Biochemist: The target is an integral membrane protein from Dikarya: MPLSHSVVLRLAATAIATTSVGFGVNAILRPDHALTFFEFHPPTSVLDKQMVDSLMAIYGVRDIFMGAAIYAASYFGTRSTLGWILIAASGVAFADGFVCWTHGQGHWNHWGYAPMIAVAGSLLLGVFDRL

The starting nanobody, numbered sequentially along its chain, is: QVQLQESGGGLVQPGGSLRLSCAASGTGFLSSVVGWYRQAPGKERELVASILRSGYPKYAESVEGRFTISRDNVKNTLYLQMNSLKPEDTAMYYCRDFGTDSWGQGTQVTVSS

Predicted starting complex, target first:
Amino acid sequence: MPLSHSVVLRLAATAIATTSVGFGVNAILRPDHALTFFEFHPPTSVLDKQMVDSLMAIYGVRDIFMGAAIYAASYFGTRSTLGWILIAASGVAFADGFVCWTHGQGHWNHWGYAPMIAVAGSLLLGVFDRL
Amino acid sequence: QVQLQESGGGLVQPGGSLRLSCAASGTGFLSSVVGWYRQAPGKERELVASILRSGYPKYAESVEGRFTISRDNVKNTLYLQMNSLKPEDTAMYYCRDFGTDSWGQGTQVTVSS
């Protein structure tokens, strides 16, 4: 059986999607906690907190969307569709880490897992099927 | 999971100083972002100061220059040095670990002229 058809890759995609939904829900319901994934200081003024909480909710909806997109691609799409969505998701994680890097810390919370998502996506595309 | 216990509160006169401690125990360590909140009677809880694992602090404007937050990652302890205390600093002070969303039970600080 080719590596691109592995049931482990389907389970991995499900886990990634579920985690993305979980991060999204957490950002909406507990924005101060969610900020720690980026290692930012929580806001100290009322105006800053209102803006940060709103931005975290907006971000959280997008993480839920990303998880839903992965679920939809896994259930209704092709392996190629799912593979490219995971590659794109790894790009999001890399960009998140880069933003954290420009503020001095928190980047490893994102760069620590981004390559794994990229590898899973590449495996789904059949890049390593000759193994 | 981290358990938090504050100490060092008390009664002090205006212009005085206190040093609060928050000891972390249990199976975990203080996370990357930790801080101090305070809640005066009849008021909402407010963030006073936060500190990153690196030691980089941030302060609310009302306490900047008077309070110093620090952390000792070896002793797993968070500190708040409060100088030049004012009656408006009277509150219950809580430590919070933002990564585990854990709170201490609080320590009372009373500044009375």

Structural biologist: Every structure and binding outcome here is a computed prediction rather than a measurement.

Biochemist: What do F29S, V33I and L52N do to the nanobody?

Structural biologist: Predicted affinity falls, so the start remains the incumbent. Position 29 makes no lasting contact, and I33 meets target T36, E39 and P42 as valine does. N52 hydrogen-bonds to target Q105 but gives up leucine's contact with H41. Binder S50 also loses target P42, and binder S54 its bond to Q105, so the new bond may not repay the losses.

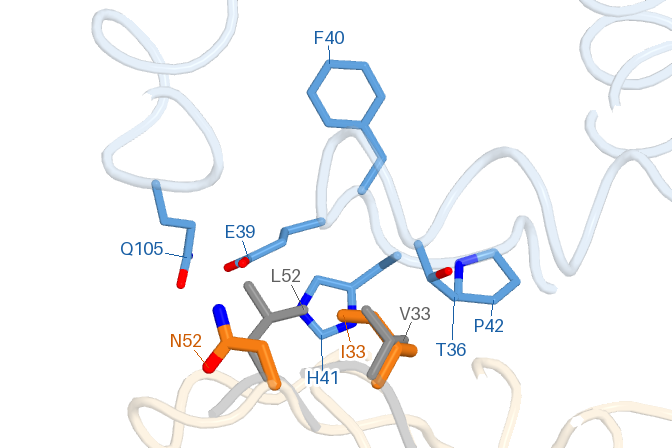
V33I and L52N near target T36, H41 and Q105, with old side chains gray, new ones orange and target residues blue. Here and below, any dashes link polar atoms that lie close in one sampled model; the description keeps to bonds found in a majority of the models.

Biochemist: And F29S with P57A and K58L?

Structural biologist: Computed binding goes down. Position 29 stays off the target, 57 still grazes target H41, and L58 lies against that histidine as lysine does. The contacts don't explain the drop.

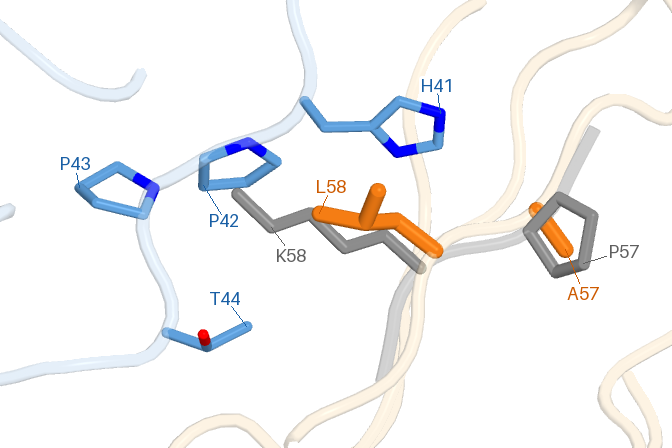
K58L and P57A beside target H41 to T44.

Biochemist: How about L52Y, K58L and F98S?

Structural biologist: That mutant is far less likely to bind, by the model, and cannot be placed reliably. The original L52 and K58 touch target H41, while binder F98 covers target D32 and P42. Removing that ring may hurt, but no mutation is isolated.

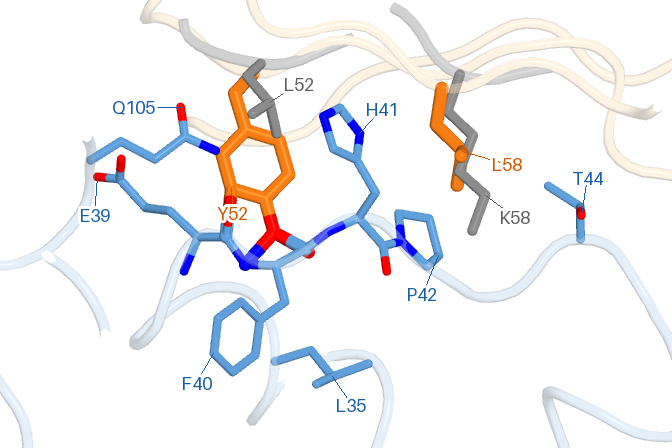
L52Y and K58L around target H41, P42 and Q105.

Biochemist: What happens with S50R and S54D?

Structural biologist: Predicted affinity falls sharply, with no dependable structure. The incumbent's serines hydrogen-bond to target H41 and Q105, respectively. Arginine may be too bulky for position 50, and aspartate adds a charge that could be costly to bury.

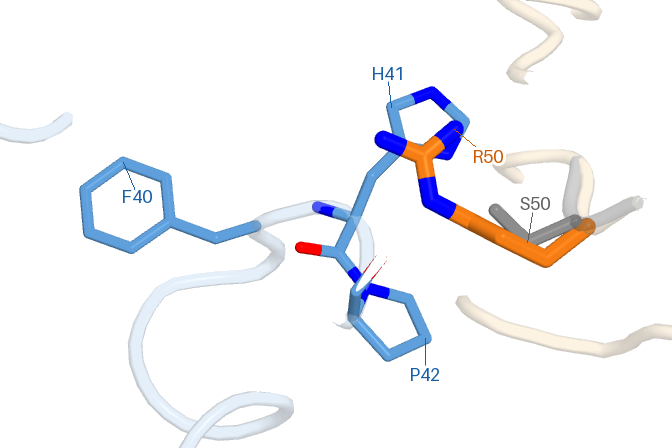
S50R overlaid on the incumbent's pose, beside target F40, H41 and P42.

Biochemist: And S32L, V33F and D101N?

Structural biologist: The modelled interaction gets much weaker, and its geometry is uncertain. In the incumbent, S32 and V33 sit against target E39, and D101 skims target R30. Enlarging both CDR1 residues plausibly crowds the interface.

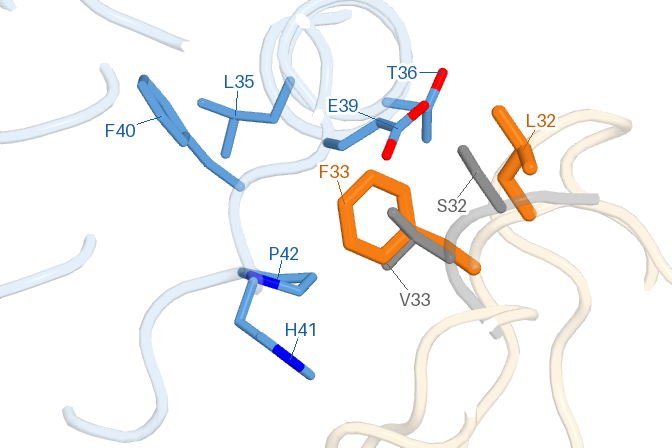
V33F and S32L near target T36, E39 and P42.

Biochemist: What about I51H with D101Y?

Structural biologist: Computed binding drops. Y101 rests against target R30 and H33, more contact than aspartate makes, while position 51 only brushes target H41 either way. Histidine might disturb the nanobody's own packing, but the interface offers no clear cause.

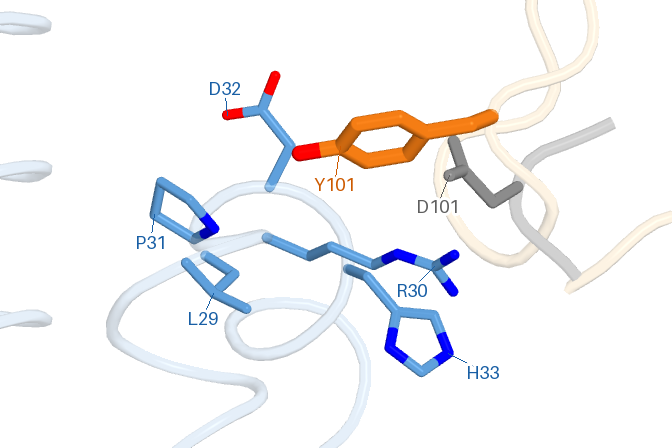
D101Y beside target R30, D32 and H33.

Biochemist: How do Y56L and T100N fare?

Structural biologist: Predicted affinity rises, and this mutant becomes the incumbent. L56 loses tyrosine's packing against target H41 but keeps the backbone hydrogen bond to it, so the ring seems dispensable. N100 loses threonine's faint touch on target H33. Neither change in contact accounts for the gain.

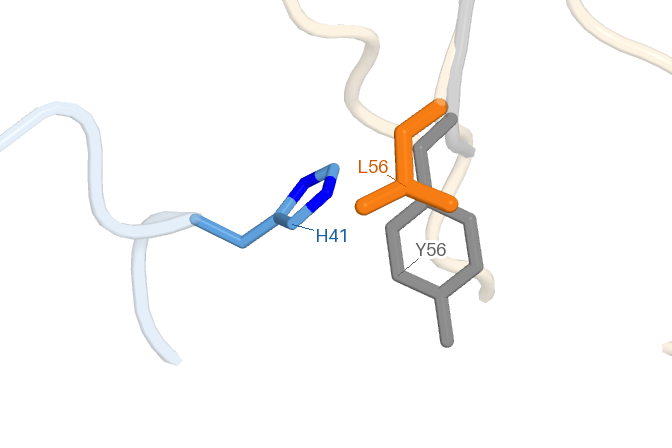
Y56L next to target H41.

Biochemist: From there, K58N and N100S?

Structural biologist: Computed binding is about level, so neither is kept. N58 lies against target H41 like lysine, S100 grazes target R30 and H33, and binder A60 picks up target T44. Lysine's charge appears unnecessary.

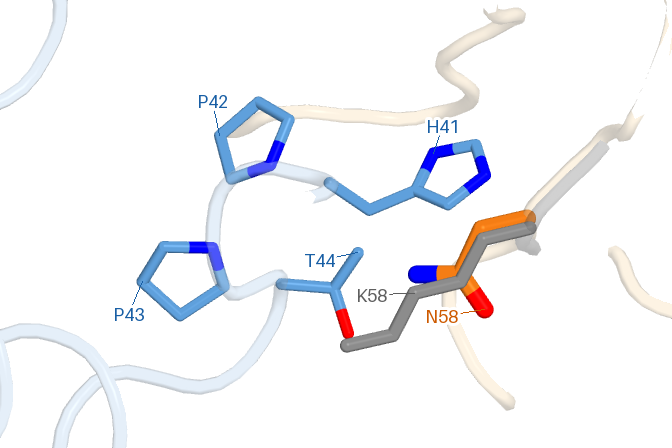
K58N alongside target H41 to T44.

Biochemist: And K58N with L56A and D101Y?

Structural biologist: The modelled interaction gets stronger, and all three carry forward. A56 keeps the backbone bond to target H41, which needs no large side chain, and N58 still touches that histidine. Position 101 trades the incumbent's salt bridge with target R30 for tyrosine packing against R30 and H33. That broader surface may help, though D101Y also appears in the losing mutant with I51H.

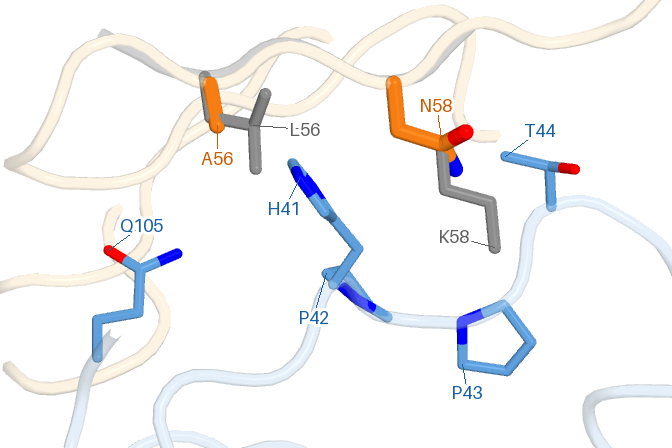
K58N and L56A near target H41, P42 and Q105.

Biochemist: What do V33T, L52V and P57S give?

Structural biologist: A mutant less likely to bind, by the model. T33 keeps target P42 but loses T36. V52 still meets target H41 and Q105, and 57 remains peripheral. Swapping one of V33's methyl groups for a hydroxyl may spoil a nonpolar fit.

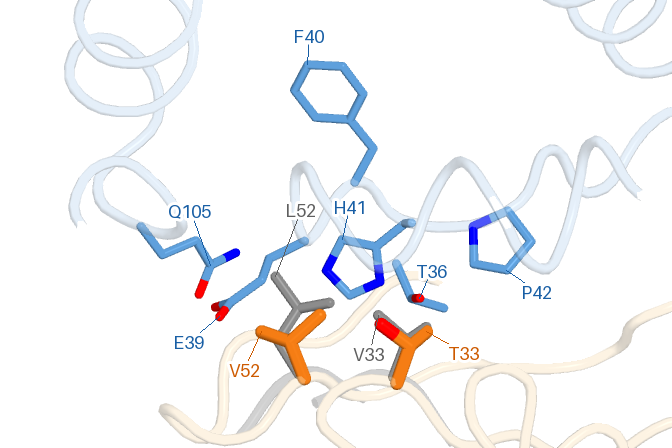
V33T and L52V among target T36, H41, P42 and Q105.

Biochemist: How about N58R, R96L and G99R?

Structural biologist: Predicted affinity falls. R58 still touches target H41, and R99 keeps its backbone bond to target H33 while reaching T36 and F37. But L96 cannot form arginine's salt bridge with target D32, a loss that probably outweighs the added packing.

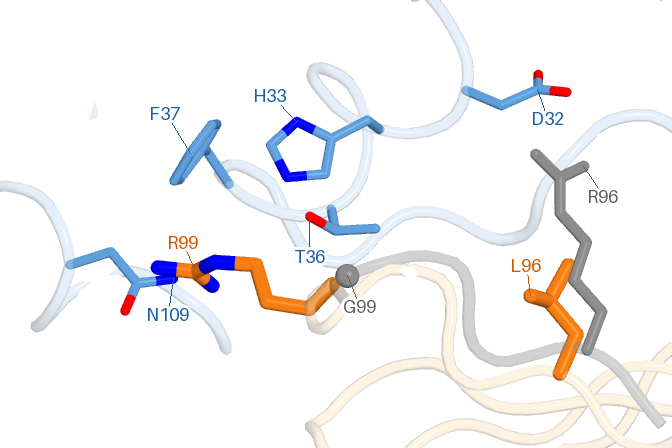
G99R and R96L near target D32, H33, T36 and F37.

Biochemist: And S50G with L52A?

Structural biologist: Computed binding goes down steeply. G50 loses serine's hydrogen bond to target H41 and its contact with P42. A52 gains a backbone bond to target H41 but loses leucine's packing there and at Q105. Binder S54 and N58 gain contacts, while Y101 slips off target H33. Trimming both side chains likely leaves the histidine poorly enclosed.

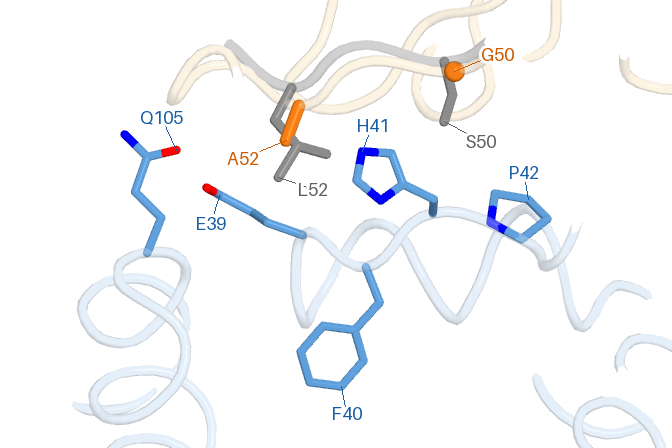
L52A and S50G around target H41, P42 and Q105.

Biochemist: What comes of F98W and G99S?

Structural biologist: The modelled interaction gets far weaker. W98 covers target D32 and P42 as phenylalanine does, and S99 keeps the backbone bond to target H33 while adding a hydrogen bond to T36. These contacts leave the result unexplained, though the larger ring or the loss of glycine's flexibility could strain CDR3.

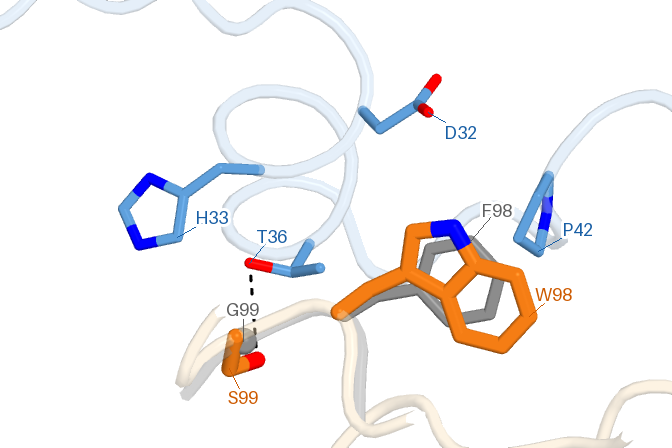
F98W and G99S beside target D32, H33, T36 and P42.

Biochemist: And S50D, S54L and G99Q?

Structural biologist: Predicted affinity plunges, and no trustworthy arrangement emerges. The replaced residues hydrogen-bond to target H41, Q105 and H33, respectively. Arginine, glycine and aspartate at 50 all accompany large losses, suggesting that serine's small, neutral hydroxyl suits the spot, although it never changes alone.

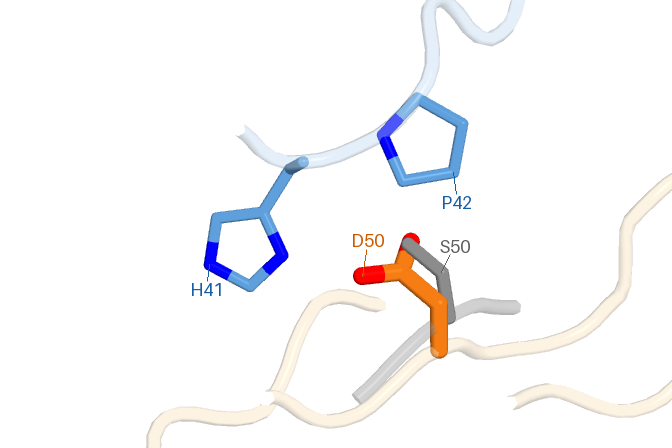
S50D next to target H41 and P42.

Biochemist: What about V33I, L52T and Y101H?

Structural biologist: By the model, binding is less likely. I33 adds target E39, while T52 and H101 keep their packing and gain hydrogen bonds to target Q105 and R30. Binder S32 also bonds to the backbone of target T36. Yet binder S50 loses target P42, as in the other V33I mutant. New hydrogen bonds replace bonds to water, so they may bring little net benefit.

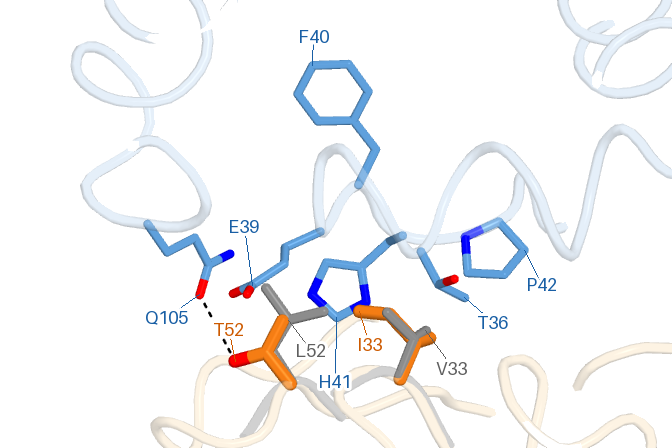
V33I and L52T near target E39, H41, P42 and Q105.

Biochemist: How do S32H, Y59H and F98M fare?

Structural biologist: Computed binding drops a long way. H32 still meets target E39 and H59 skims target T44, but M98 keeps only target P42, losing D32. Binder V33 also loses target P42, and binder L52 and S54 release target Q105. The interface seems to loosen broadly, perhaps partly for want of the flat phenyl ring.

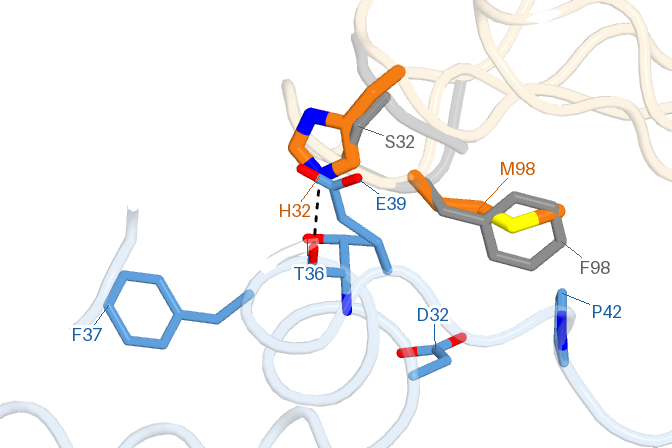
F98M and S32H among target D32, E39 and P42.

Biochemist: And F29S, R53S and S54L?

Structural biologist: Predicted affinity rises, making this the incumbent. S53 hydrogen-bonds to target Q105, where arginine has no stable contact, and L54 exchanges serine's bond to Q105 for packing against it. Position 29 stays clear, and binder V33 loses target P42. Giving the glutamine both a polar partner and a nonpolar neighbour may explain the gain.

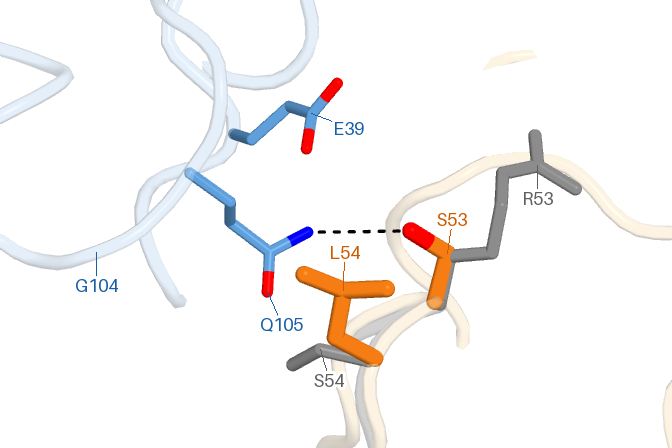
S54L and R53S beside target E39, G104 and Q105.

Biochemist: What do R96S, F98R and Y101V do?

Structural biologist: The modelled interaction gets much weaker, with no reliable placement. The incumbent's R96 pairs with target D32, its F98 covers target D32 and P42, and its Y101 lies against target R30 and H33. Replacing all three probably strips CDR3 of most of its grip.

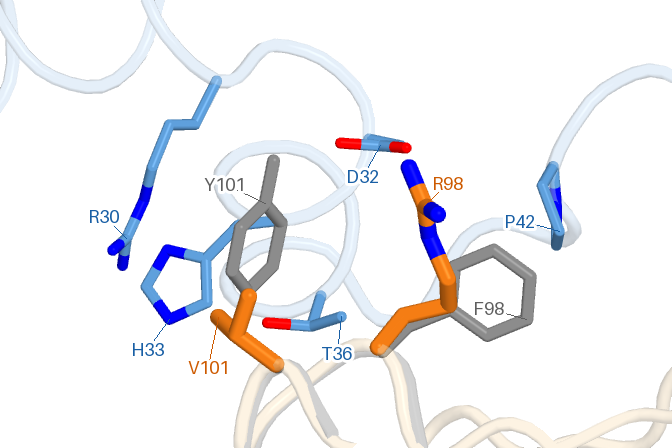
F98R and Y101V overlaid on the incumbent's pose, near target R30, D32, H33 and P42.

Biochemist: Which design comes out best overall?

Structural biologist: The one carrying F29S, R53S, S54L, Y56A, K58N, T100N and D101Y. By the model, it is far more likely to bind than the start, with moderate confidence in its interface: QVQLQESGGGLVQPGGSLRLSCAASGTGSLSSVVGWYRQAPGKERELVASILSLGAPNYAESVEGRFTISRDNVKNTLYLQMNSLKPEDTAMYYCRDFGNYSWGQGTQVTVSS

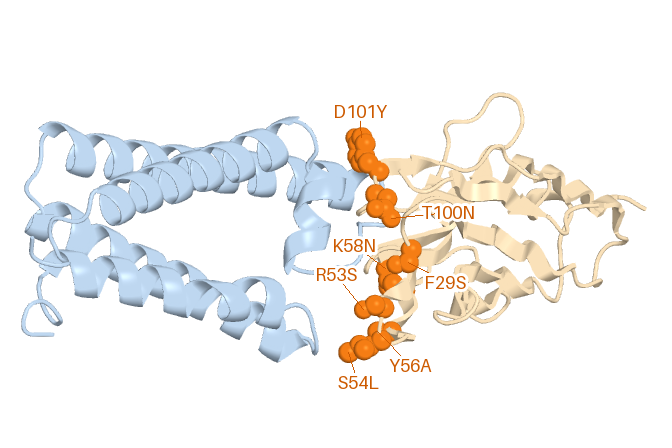
The final complex, with the target pale blue, the binder pale orange and side chains that differ from the start as orange spheres.

Biochemist: So what does this target want from a binder?

Structural biologist: The predictions favor a close fit around target H41 and P42. On the binder, that means a small hydroxyl at 50, leucine at 52 and a backbone bond from 56, where alanine suffices, with L47 and N58 alongside. Target Q105 appears to suit a hydrogen bond from binder S53 beside nonpolar L54, while target T36 and E39 take the compact pair of binder S32 and V33.

In CDR3, they favor positively charged R96 opposite target D32, phenylalanine at 98, glycine at 99 bonding through the backbone to target H33, and tyrosine at 101 over target R30 and H33.

They disfavor bulk at binder 32 and 33, replacing S50 or F98, shrinking L52 or making it polar, and breaking the R96 salt bridge. Because the mutations come in groups, these preferences are inferences. Still, extra contacts repeatedly fail to raise predicted affinity when those central residues change.